Engineer: A histidine sits in a loop of this site, amid leucines, prolines and phenylalanines. The target is a dioxygenase ferredoxin reductase component from Pseudomonadota, possibly just one domain of it.

Target sequence: MTWHTLCGSDELPVGEMKSFIVDKHKIVLYHLSDGFFATQASCTHTFAPLARGKQLEDCKVQCPLHRARFDIRTGAVLDWANFPPGIQLLNVVRGEKALQTYKVSVKSGQVRVSVPEA

Starting minibinder sequence: GLRREFKELMKEIKDNAPEKYKDYLKMKYDNSVEVADDFESNEELKDYMKDILILAKIYAPSFVEKMEKLLNN

Here is the predicted structure of the unmutated complex.
């Protein structure tokens, strides 16, 4: 695990999210009411970019394509893909899978993320 | 190569989308192009294309044969 600086803590407003590429890892950084959190950037269903989705109720991210919803802090699946109607056929082969999360630290006004080494 | 042919097929699906699924298939095209560029191998791309085939049977059935031909070439 290696720490990488992403941005200044004042560069991402509360309620916003932003994508980064860190040593081949594509991640999304989220600024929630209680701090910064990070997940893998791709939805675990069919790899849609989560940063283009919606942040809901402070703690949830909704995938822009098939509306899977995840807890941002834990990566847990809250609702699996349910849009458009008929998507349930794909869910037979693409079952629920939590998001990978990454540790985030703020030090001296800098947001840092810990990612696996290659 | 397979990646280019896949992207071209996804564009055809988007450009010929019935009104009912037009917005969805436009979003799916945009996503599928980006995902295809991230794969390092044709094997990963083919696994993804199998998912797309399932979706095509529902949302773009007239393109199913073209997708099958790409998968089985």
């Amino acid at each position: 695990m290696t720490w990488h600086t992403l941005c200044g803590s004042d560069e991402l407003p509360v309620g916003e999210m932003k994508s980064f590429i860190v040593d081949k890892h594509k991640i999304v950084l989220y600024h929630l009411s209680d701090g910064f959190f990070a997940t893998q950037a791709s939805c675990t269903h069919t790899f849609a970019p989560l940063a283009r989705g919606k942040q809901l109720e402070d703690c949830k991210v909704q995938c822009p394509l098939h509306r899977a919803r995840f807890d941002i802090r834990t990566g847990a699946v809250l609702d699996w893909a349910n849009f458009p109607p008929g998507i349930q056929l794909l869910n037979v082969v693409r079952g629920e899978k939590a998001l990978q999360t990454y540790k985030v630290s703020v030090k001296s006004g800098q947001v840092r993320v810990s990612v696996p080494e290659a | 190569g397979l990646r280019r042919e896949f992207k071209e097929l996804m564009k055809e699906i988007k450009d010929n989308a019935p009104e009912k699924y037009k917005d969805y298939l436009k979003m799916k095209y945009d996503n599928s192009v980006e995902v295809a560029d991230d794969f390092e191998s044709n094997e990963e791309l083919k696994d993804y294309m199998k998912d797309i085939l399932i979706l095509a049977k529902i949302y773009a059935p007239s393109f199913v044969e073209k997708m099958e031909k790409l998968l089985n070439n």

How do the two meet?

Analyst: All structures and outcomes here are computed, not measured, so they may be mistaken. The binder's second helix runs past the target's His66, Leu65 and Phe47 and forms salt bridges with target Arg52 and Lys26. Its third helix also reaches target Phe47 and covers the stretch from Pro84 to Arg94. Each candidate is made from the best design so far, the reference, and compared with it.

Engineer: Take the binder edits Tyr24Asn, Asn31Tyr, Glu34Asn and Tyr48Ile. What do the old residues touch, and what happens?

Analyst: Tyr24 hydrogen-bonds to target His66 and lies against target Pro84. Asn31 touches target Ala48 and Leu65, Glu34 pairs with target Arg52, and Tyr48 rests on target Phe47. The candidate ranks far lower and cannot be placed reliably. Removing two aromatic contacts and a salt bridge may be too much, though no single edit can be blamed.

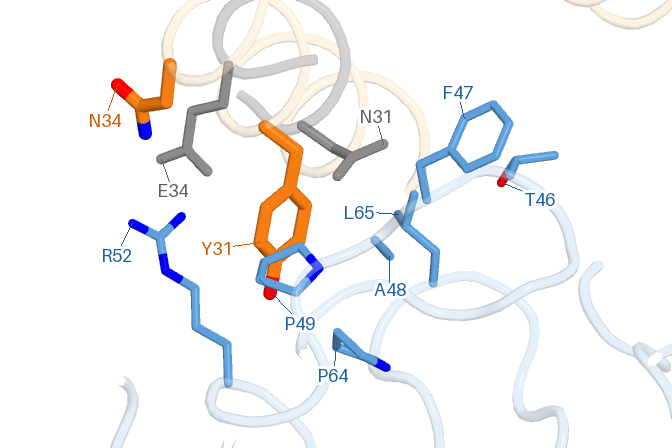
Asn31Tyr and Glu34Asn are overlaid on the earlier pose, with old side chains gray, new ones orange, and target residues including Arg52 and Leu65 blue. Each close-up shows one of several predicted models, with close polar atoms joined by dashes; the text goes by what most predictions agree on, which may be fewer bonds.

Engineer: What about Leu25Trp, Met27Glu, Asn31Ile and Ile54Lys?

Analyst: Leu25 has no lasting contact, Met27 and Asn31 both touch target Leu65, and Ile54 meets target Leu89 and Leu90. Predicted binding is greatly reduced, with no dependable arrangement. Putting charges beside those leucines is a plausible cause.

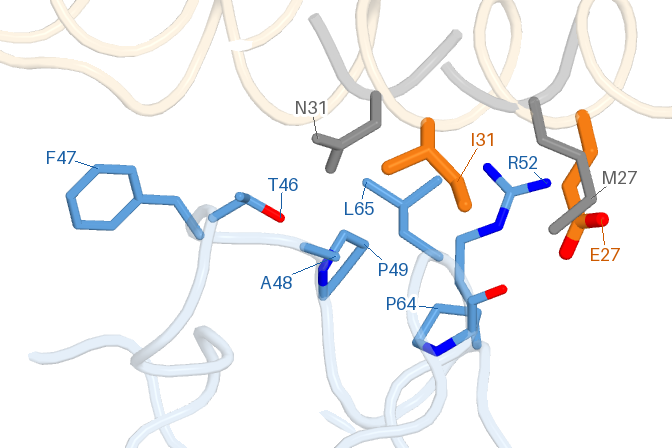
Asn31Ile and Met27Glu appear with target Ala48, Pro64 and Leu65.

Engineer: And Asp51Thr alone?

Analyst: Asp51 touches target Leu90 and forms a salt bridge with target Arg94. This candidate ranks higher and becomes the reference. Thr51 still touches both, without the bridge. Its neutral, methyl-bearing side chain may suit the leucine's surroundings better, and exposed salt bridges often contribute little.

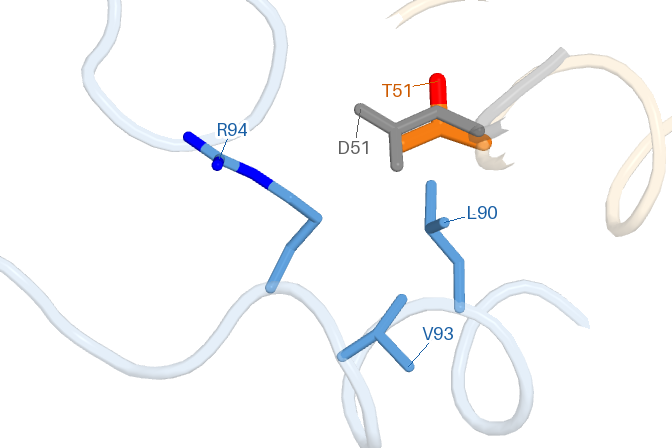
Asp51Thr is shown with target Leu90, Val93 and Arg94.

Engineer: How do Glu34Gln, Val35Ala, Leu55Tyr and Ile58Lys fare?

Analyst: Glu34 pairs with target Arg52, Val35 meets target Phe47, Leu55 meets target Leu90, and Ile58 covers target Gly86 and Leu89. The combination ranks far lower, and its placement is uncertain. Shrinking, enlarging and charging those aliphatic side chains all at once probably spoils the hydrophobic fit.

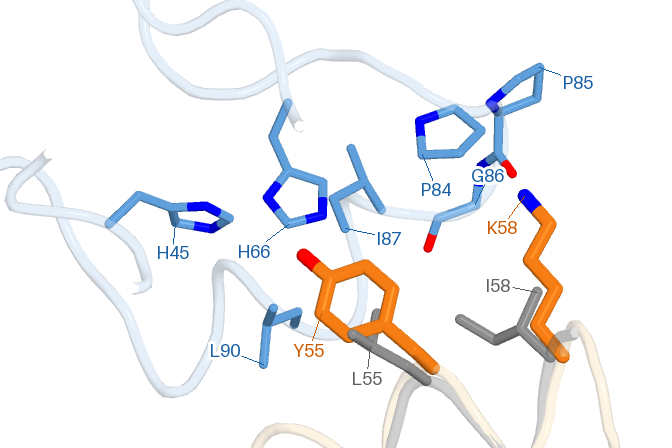
Leu55Tyr and Ile58Lys are overlaid on the earlier pose near target His66, Gly86 and Leu90.

Engineer: Suppose the edits are Tyr21Asn, Asn31Asp, Val35Ile and Thr51Asp.

Analyst: Tyr21 lies in a loop without a stable contact. Asn31 touches target Leu65, Val35 target Phe47, and Thr51 target Leu90 and Arg94. Predicted binding falls sharply, leaving no trustworthy contacts to read. Asp51 undoes the earlier gain, and a carboxylate beside target Leu65 may add to the cost.

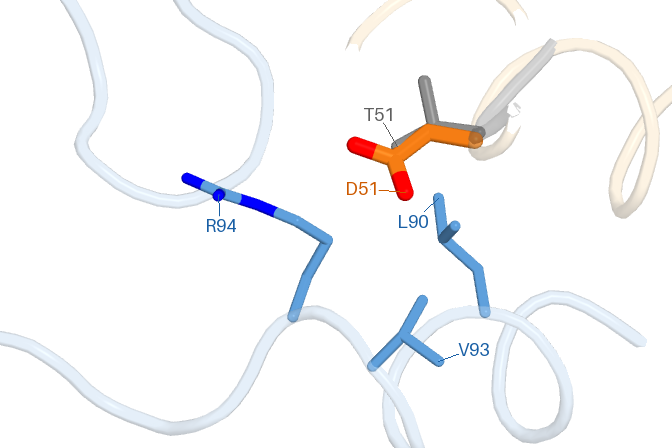
Thr51Asp is overlaid on the earlier pose beside target Leu90, Val93 and Arg94.

Engineer: What if Thr51Asp comes with only Asn31Phe?

Analyst: Thr51 starts against target Leu90 and Arg94, and Asn31 against target Leu65. Predicted binding is essentially unchanged, so the reference stays. Asp51 regains its salt bridge, Phe31 reaches target Pro49, Arg52, Pro64 and Leu65, and binder Tyr24 also picks up that leucine. Since threonine is preferred at 51 on its own, the broader contact at 31 may be offsetting the reversal.

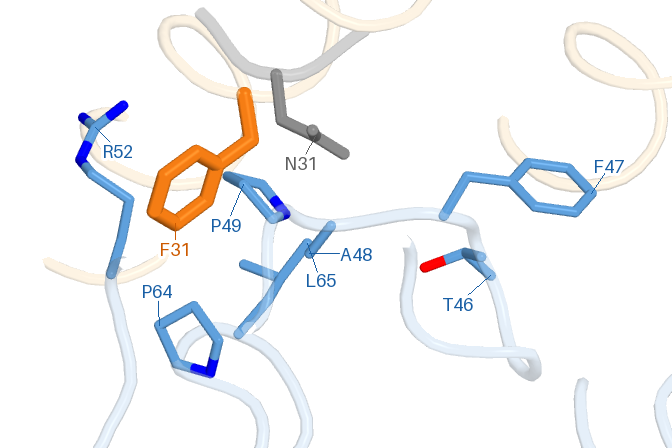
Asn31Phe is drawn among target Pro49, Arg52, Pro64 and Leu65.

Engineer: What does Glu34Trp do?

Analyst: It replaces the second helix's salt bridge to target Arg52, and the candidate ranks lower. Trp34 lies against target Pro49 and Arg52. Binder Asp38 gains packing with target Lys26, while binder Ile54 loses target Leu89. Here the ring apparently fails to repay the lost charge pair.

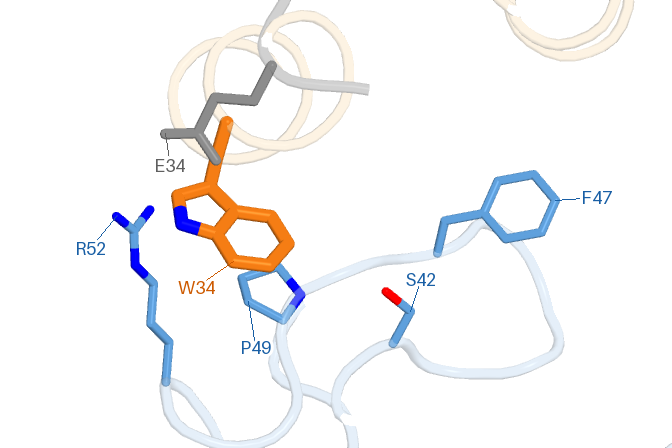
Glu34Trp appears beside target Pro49 and Arg52.

Engineer: And Met27Ile, in the same helix?

Analyst: Met27 leans on target Leu65. Predicted binding is greatly reduced, and no reliable complex emerges. Both side chains are hydrophobic, so shape is the likely issue: isoleucine branches near the backbone and lacks methionine's flexible reach.

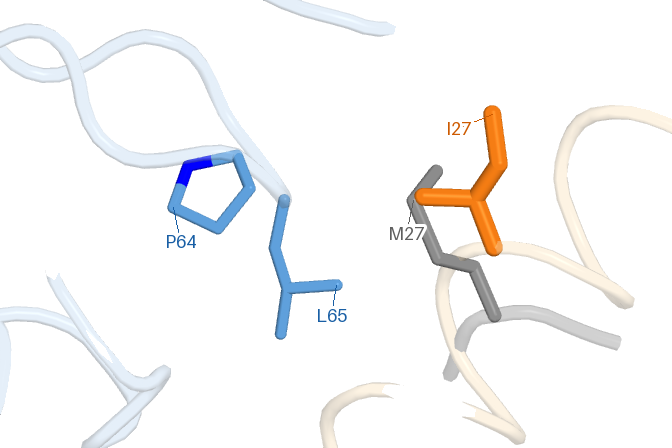
Met27Ile is shown with target Pro64 and Leu65.

Engineer: What happens with Leu55Tyr by itself?

Analyst: Leu55, in the third helix, contacts target Leu90. The candidate ranks far lower, with no convincing placement. A long ring ending in a hydroxyl probably doesn't fit there, which could also account for the drop in the earlier combination containing this edit.

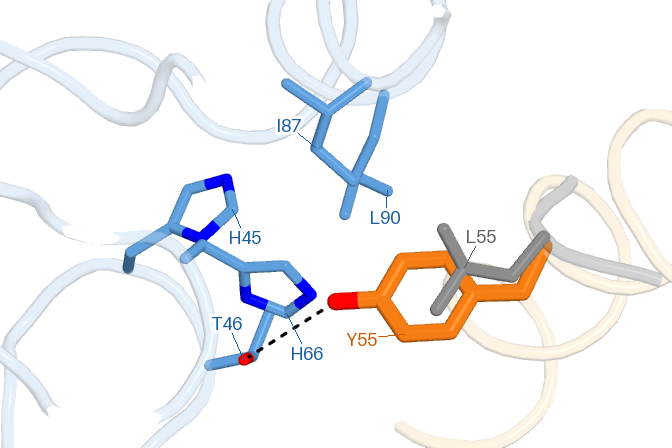
Leu55Tyr is drawn with target His66, Ile87 and Leu90.

Engineer: How about Lys28Gln with Ser62Lys?

Analyst: Lys28 only grazes target Thr46, Leu65 and His66, and Ser62, in the fourth helix, has no lasting contact. Predicted binding is improved, and both edits enter the reference. Gln28 hydrogen-bonds to target His66 and Lys62 finds no steady partner, while binder Ile54 loses target Leu89. A neutral amide serving the histidine is the likelier explanation, but the two edits aren't separated.

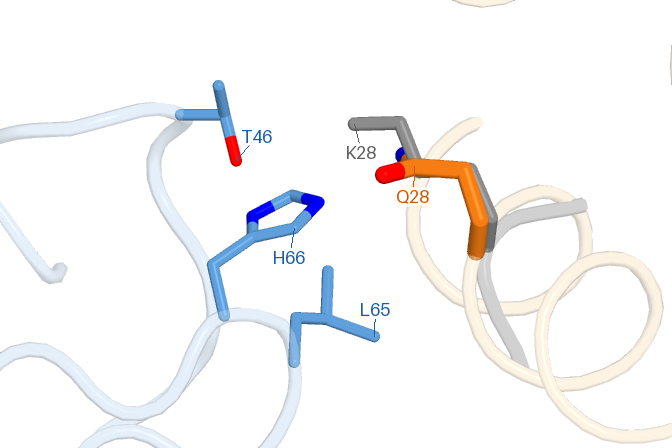
Lys28Gln appears with target Thr46, Leu65 and His66.

Engineer: On that reference, what do Glu34Trp and Ala56Val give?

Analyst: Glu34 still pairs with target Arg52, and Ala56, in the third helix, has no regular contact. The candidate ranks about level, and neither edit is kept. Trp34 touches target Pro49, and Val56 gains no contact. Tryptophan's earlier cost may be softened by Val56 or by the changed reference; the contacts don't say which.

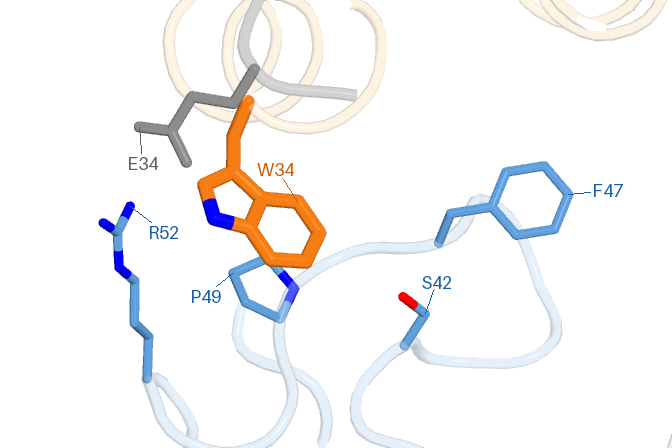
Glu34Trp is shown near target Phe47, Pro49 and Arg52.

Engineer: Consider Tyr24Trp, Asn31Thr, Glu34Ile and Phe39Leu.

Analyst: Tyr24 hydrogen-bonds to target His66, Asn31 touches target Leu65, Glu34 pairs with target Arg52, and the loop residue Phe39 brushes target Phe47. This set ranks far lower. Trp24 bonds to the backbone of target Leu65 instead and touches target His66, Phe83 and Pro84. Thr31 meets target Ala48 and Leu65, Ile34 makes only glancing contact, and Leu39 makes none that lasts. Binder Ile58 also loses target Gly86. The missing histidine bond and salt bridge may outweigh the added packing.

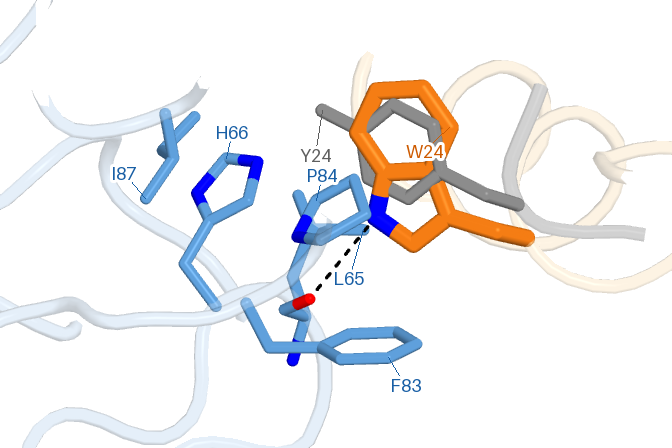
Tyr24Trp is drawn with target Leu65, His66, Phe83 and Pro84.

Engineer: What of Tyr24Glu, Gln28Leu, Ile54Leu and Tyr59Phe?

Analyst: Tyr24 and Gln28 hydrogen-bond to target His66, Ile54 touches target Leu90, and Tyr59 bonds to the target backbone at Pro84, Pro85 and Ile87. Predicted binding is reduced, and the binder shifts. Glu24 meets target Phe83, Leu28 meets target Leu65, His66 and Pro84, Phe59 meets target Leu89, and Leu54 has no steady partner. Other binder residues gain contacts around target Phe83 to Pro85 but lose them at Leu65 and Phe47. The lost hydrogen bonds probably help hold the binder in register.

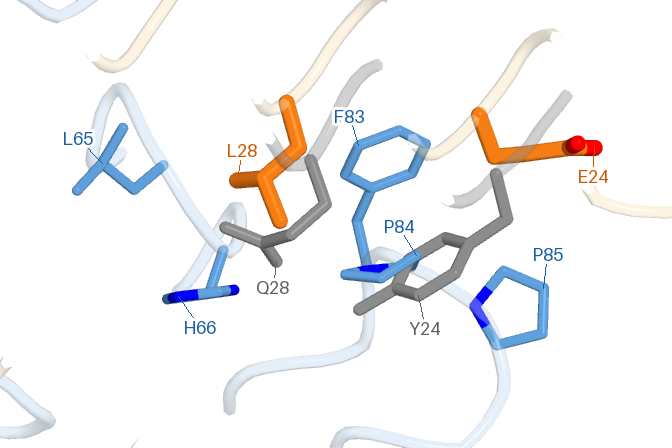
Tyr24Glu and Gln28Leu appear near target His66, Phe83 and Pro84, with the old binder overlaid on the new pose.

Engineer: What follows from Ile58Leu?

Analyst: Ile58 covers target Gly86 and Leu89. Predicted binding is about the same, so isoleucine stays. Leu58 keeps only the leucine contact, suggesting some tolerance for a hydrophobic side chain of similar size.

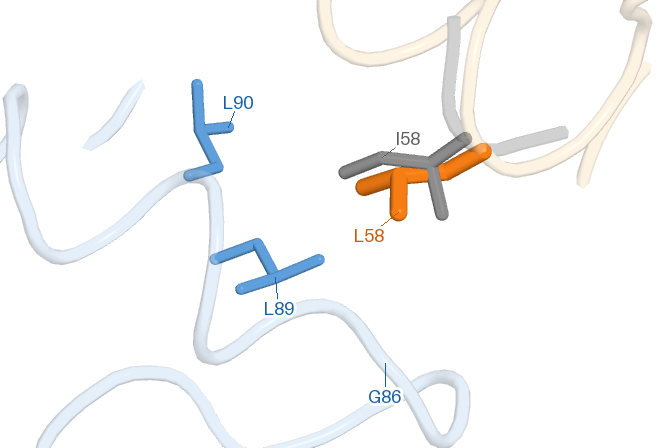
Ile58Leu is shown with target Gly86, Leu89 and Leu90.

Engineer: And from Leu55Phe?

Analyst: Leu55 rests against target Leu90, and the replacement ranks lower. Phe55 holds no stable contact, although binder Ile54 gains target Val93. With tyrosine also disfavored, this space seems shaped for leucine rather than a flat ring.

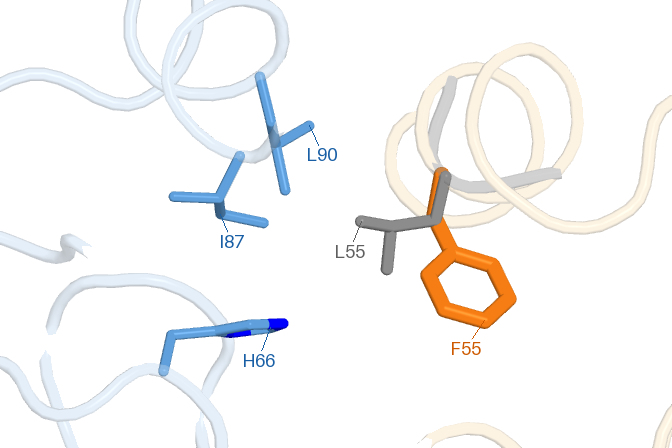
Leu55Phe appears with target His66, Ile87 and Leu90.

Engineer: Where do Tyr24Leu, Glu34Arg, Val35Glu and Ile54Arg land?

Analyst: The old residues engage the target's His66, Arg52, Phe47 and Leu90, respectively. The candidate ranks far below the reference, and its position is unresolved. Possible causes include a lost hydrogen bond, two arginines facing each other, and charges on hydrophobic patches.

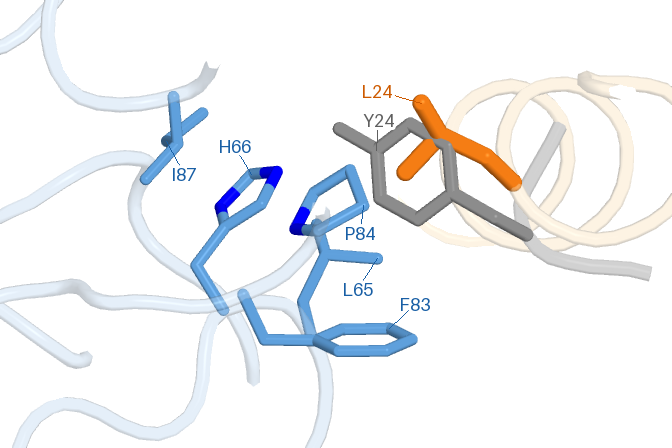
Tyr24Leu is drawn near target His66, Phe83 and Pro84.

Engineer: How do Ala17Pro, Leu25Trp, Asn31Met and Glu34Trp fare?

Analyst: Ala17, in a loop, and Leu25, in the second helix, have no lasting contacts. Asn31 touches target Leu65, and Glu34 pairs with target Arg52. The candidate ranks higher, and all four edits join the reference. Met31 spreads across target Ala48, Pro49, Arg52, Pro64 and Leu65, Trp34 meets target Pro49, and binder Leu55 gains target His66. Pro17 and Trp25 have no steady target partners. Methionine filling a largely nonpolar patch would agree with the Phe31 result, but its share isn't isolated.

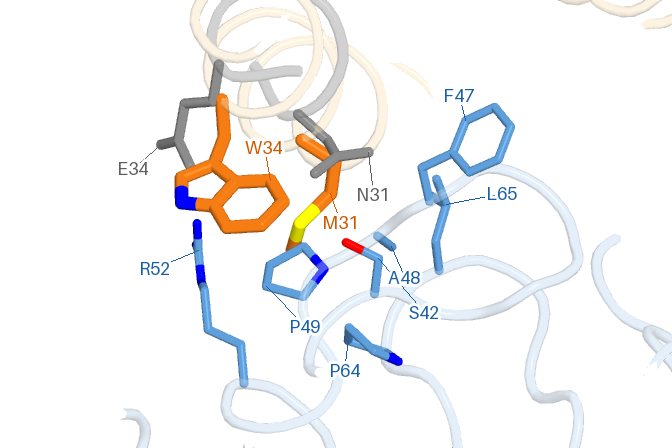
Asn31Met and Glu34Trp are shown with target Ala48, Pro49, Arg52, Pro64 and Leu65.

Engineer: What about Tyr48Trp?

Analyst: Tyr48, in the third helix, lies against target Phe47. Predicted binding is reduced, and tyrosine stays. Trp48 keeps that contact and adds a hydrogen bond to the backbone of target Thr46, but binder Met31 loses target Ala48. The larger ring may disturb nearby packing by more than the bond is worth.

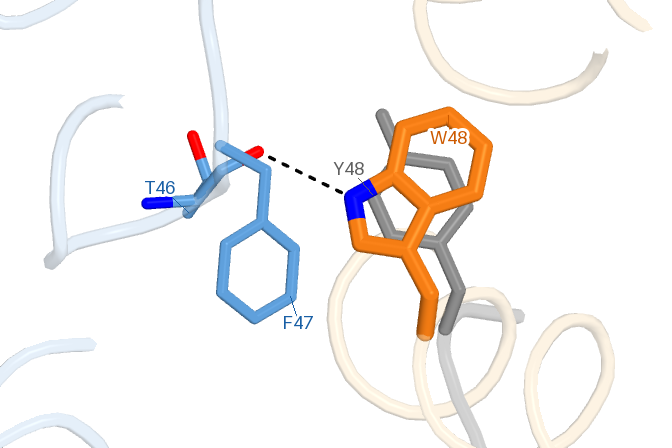
Tyr48Trp appears beside target Thr46 and Phe47.

Engineer: Which design is best overall?

Analyst: The one carrying Ala17Pro, Leu25Trp, Lys28Gln, Asn31Met, Glu34Trp, Asp51Thr and Ser62Lys. It ranks far higher than the start, with a confidently predicted interface.

Its sequence: GLRREFKELMKEIKDNPPEKYKDYWKMQYDMSVWVADDFESNEELKDYMKTILILAKIYAPKFVEKMEKLLNN

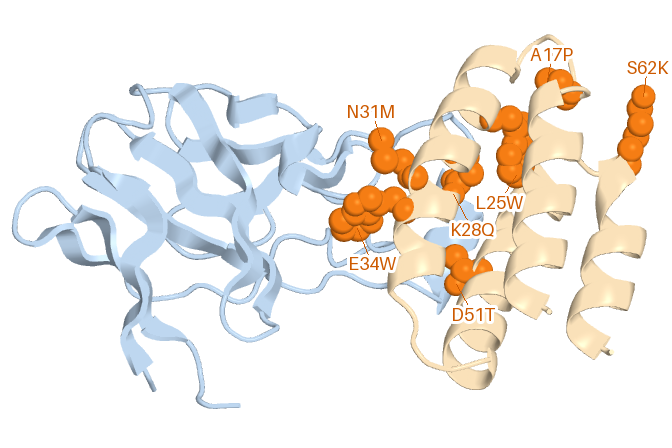
The whole final complex shows the target in pale blue, the binder in pale orange, and side chains that differ from the start as orange spheres.

Engineer: So what does this target want from a binder?

Analyst: The predictions favor a mostly hydrophobic face on two helices, with a few polar anchors. Binder Tyr24 hydrogen-bonds to target His66, Tyr59 to the target backbone around Pro84, and Asp38 pairs with target Lys26, though none is tested alone. Binder Gln28 ends up against target Leu65 without its histidine bond, so that bond may be dispensable.

Along the second helix, they favor flexible methionines at 27 and 31 around target Leu65, with the firmer evidence at 27. Trp34 beside target Pro49 is acceptable only in company with other edits. Binder Val35 and Tyr48 cover target Phe47. Along the third helix, neutral Thr51 and aliphatic Ile54 and Leu55 surround target Leu90, and either isoleucine or leucine at 58 serves target Leu89.

The predictions disfavor isoleucine at 27, aromatic rings at 55 and tryptophan at 48. On the weaker evidence of combined edits, they also argue against removing the tyrosine hydrogen bonds or putting charges against the target's leucines and Phe47.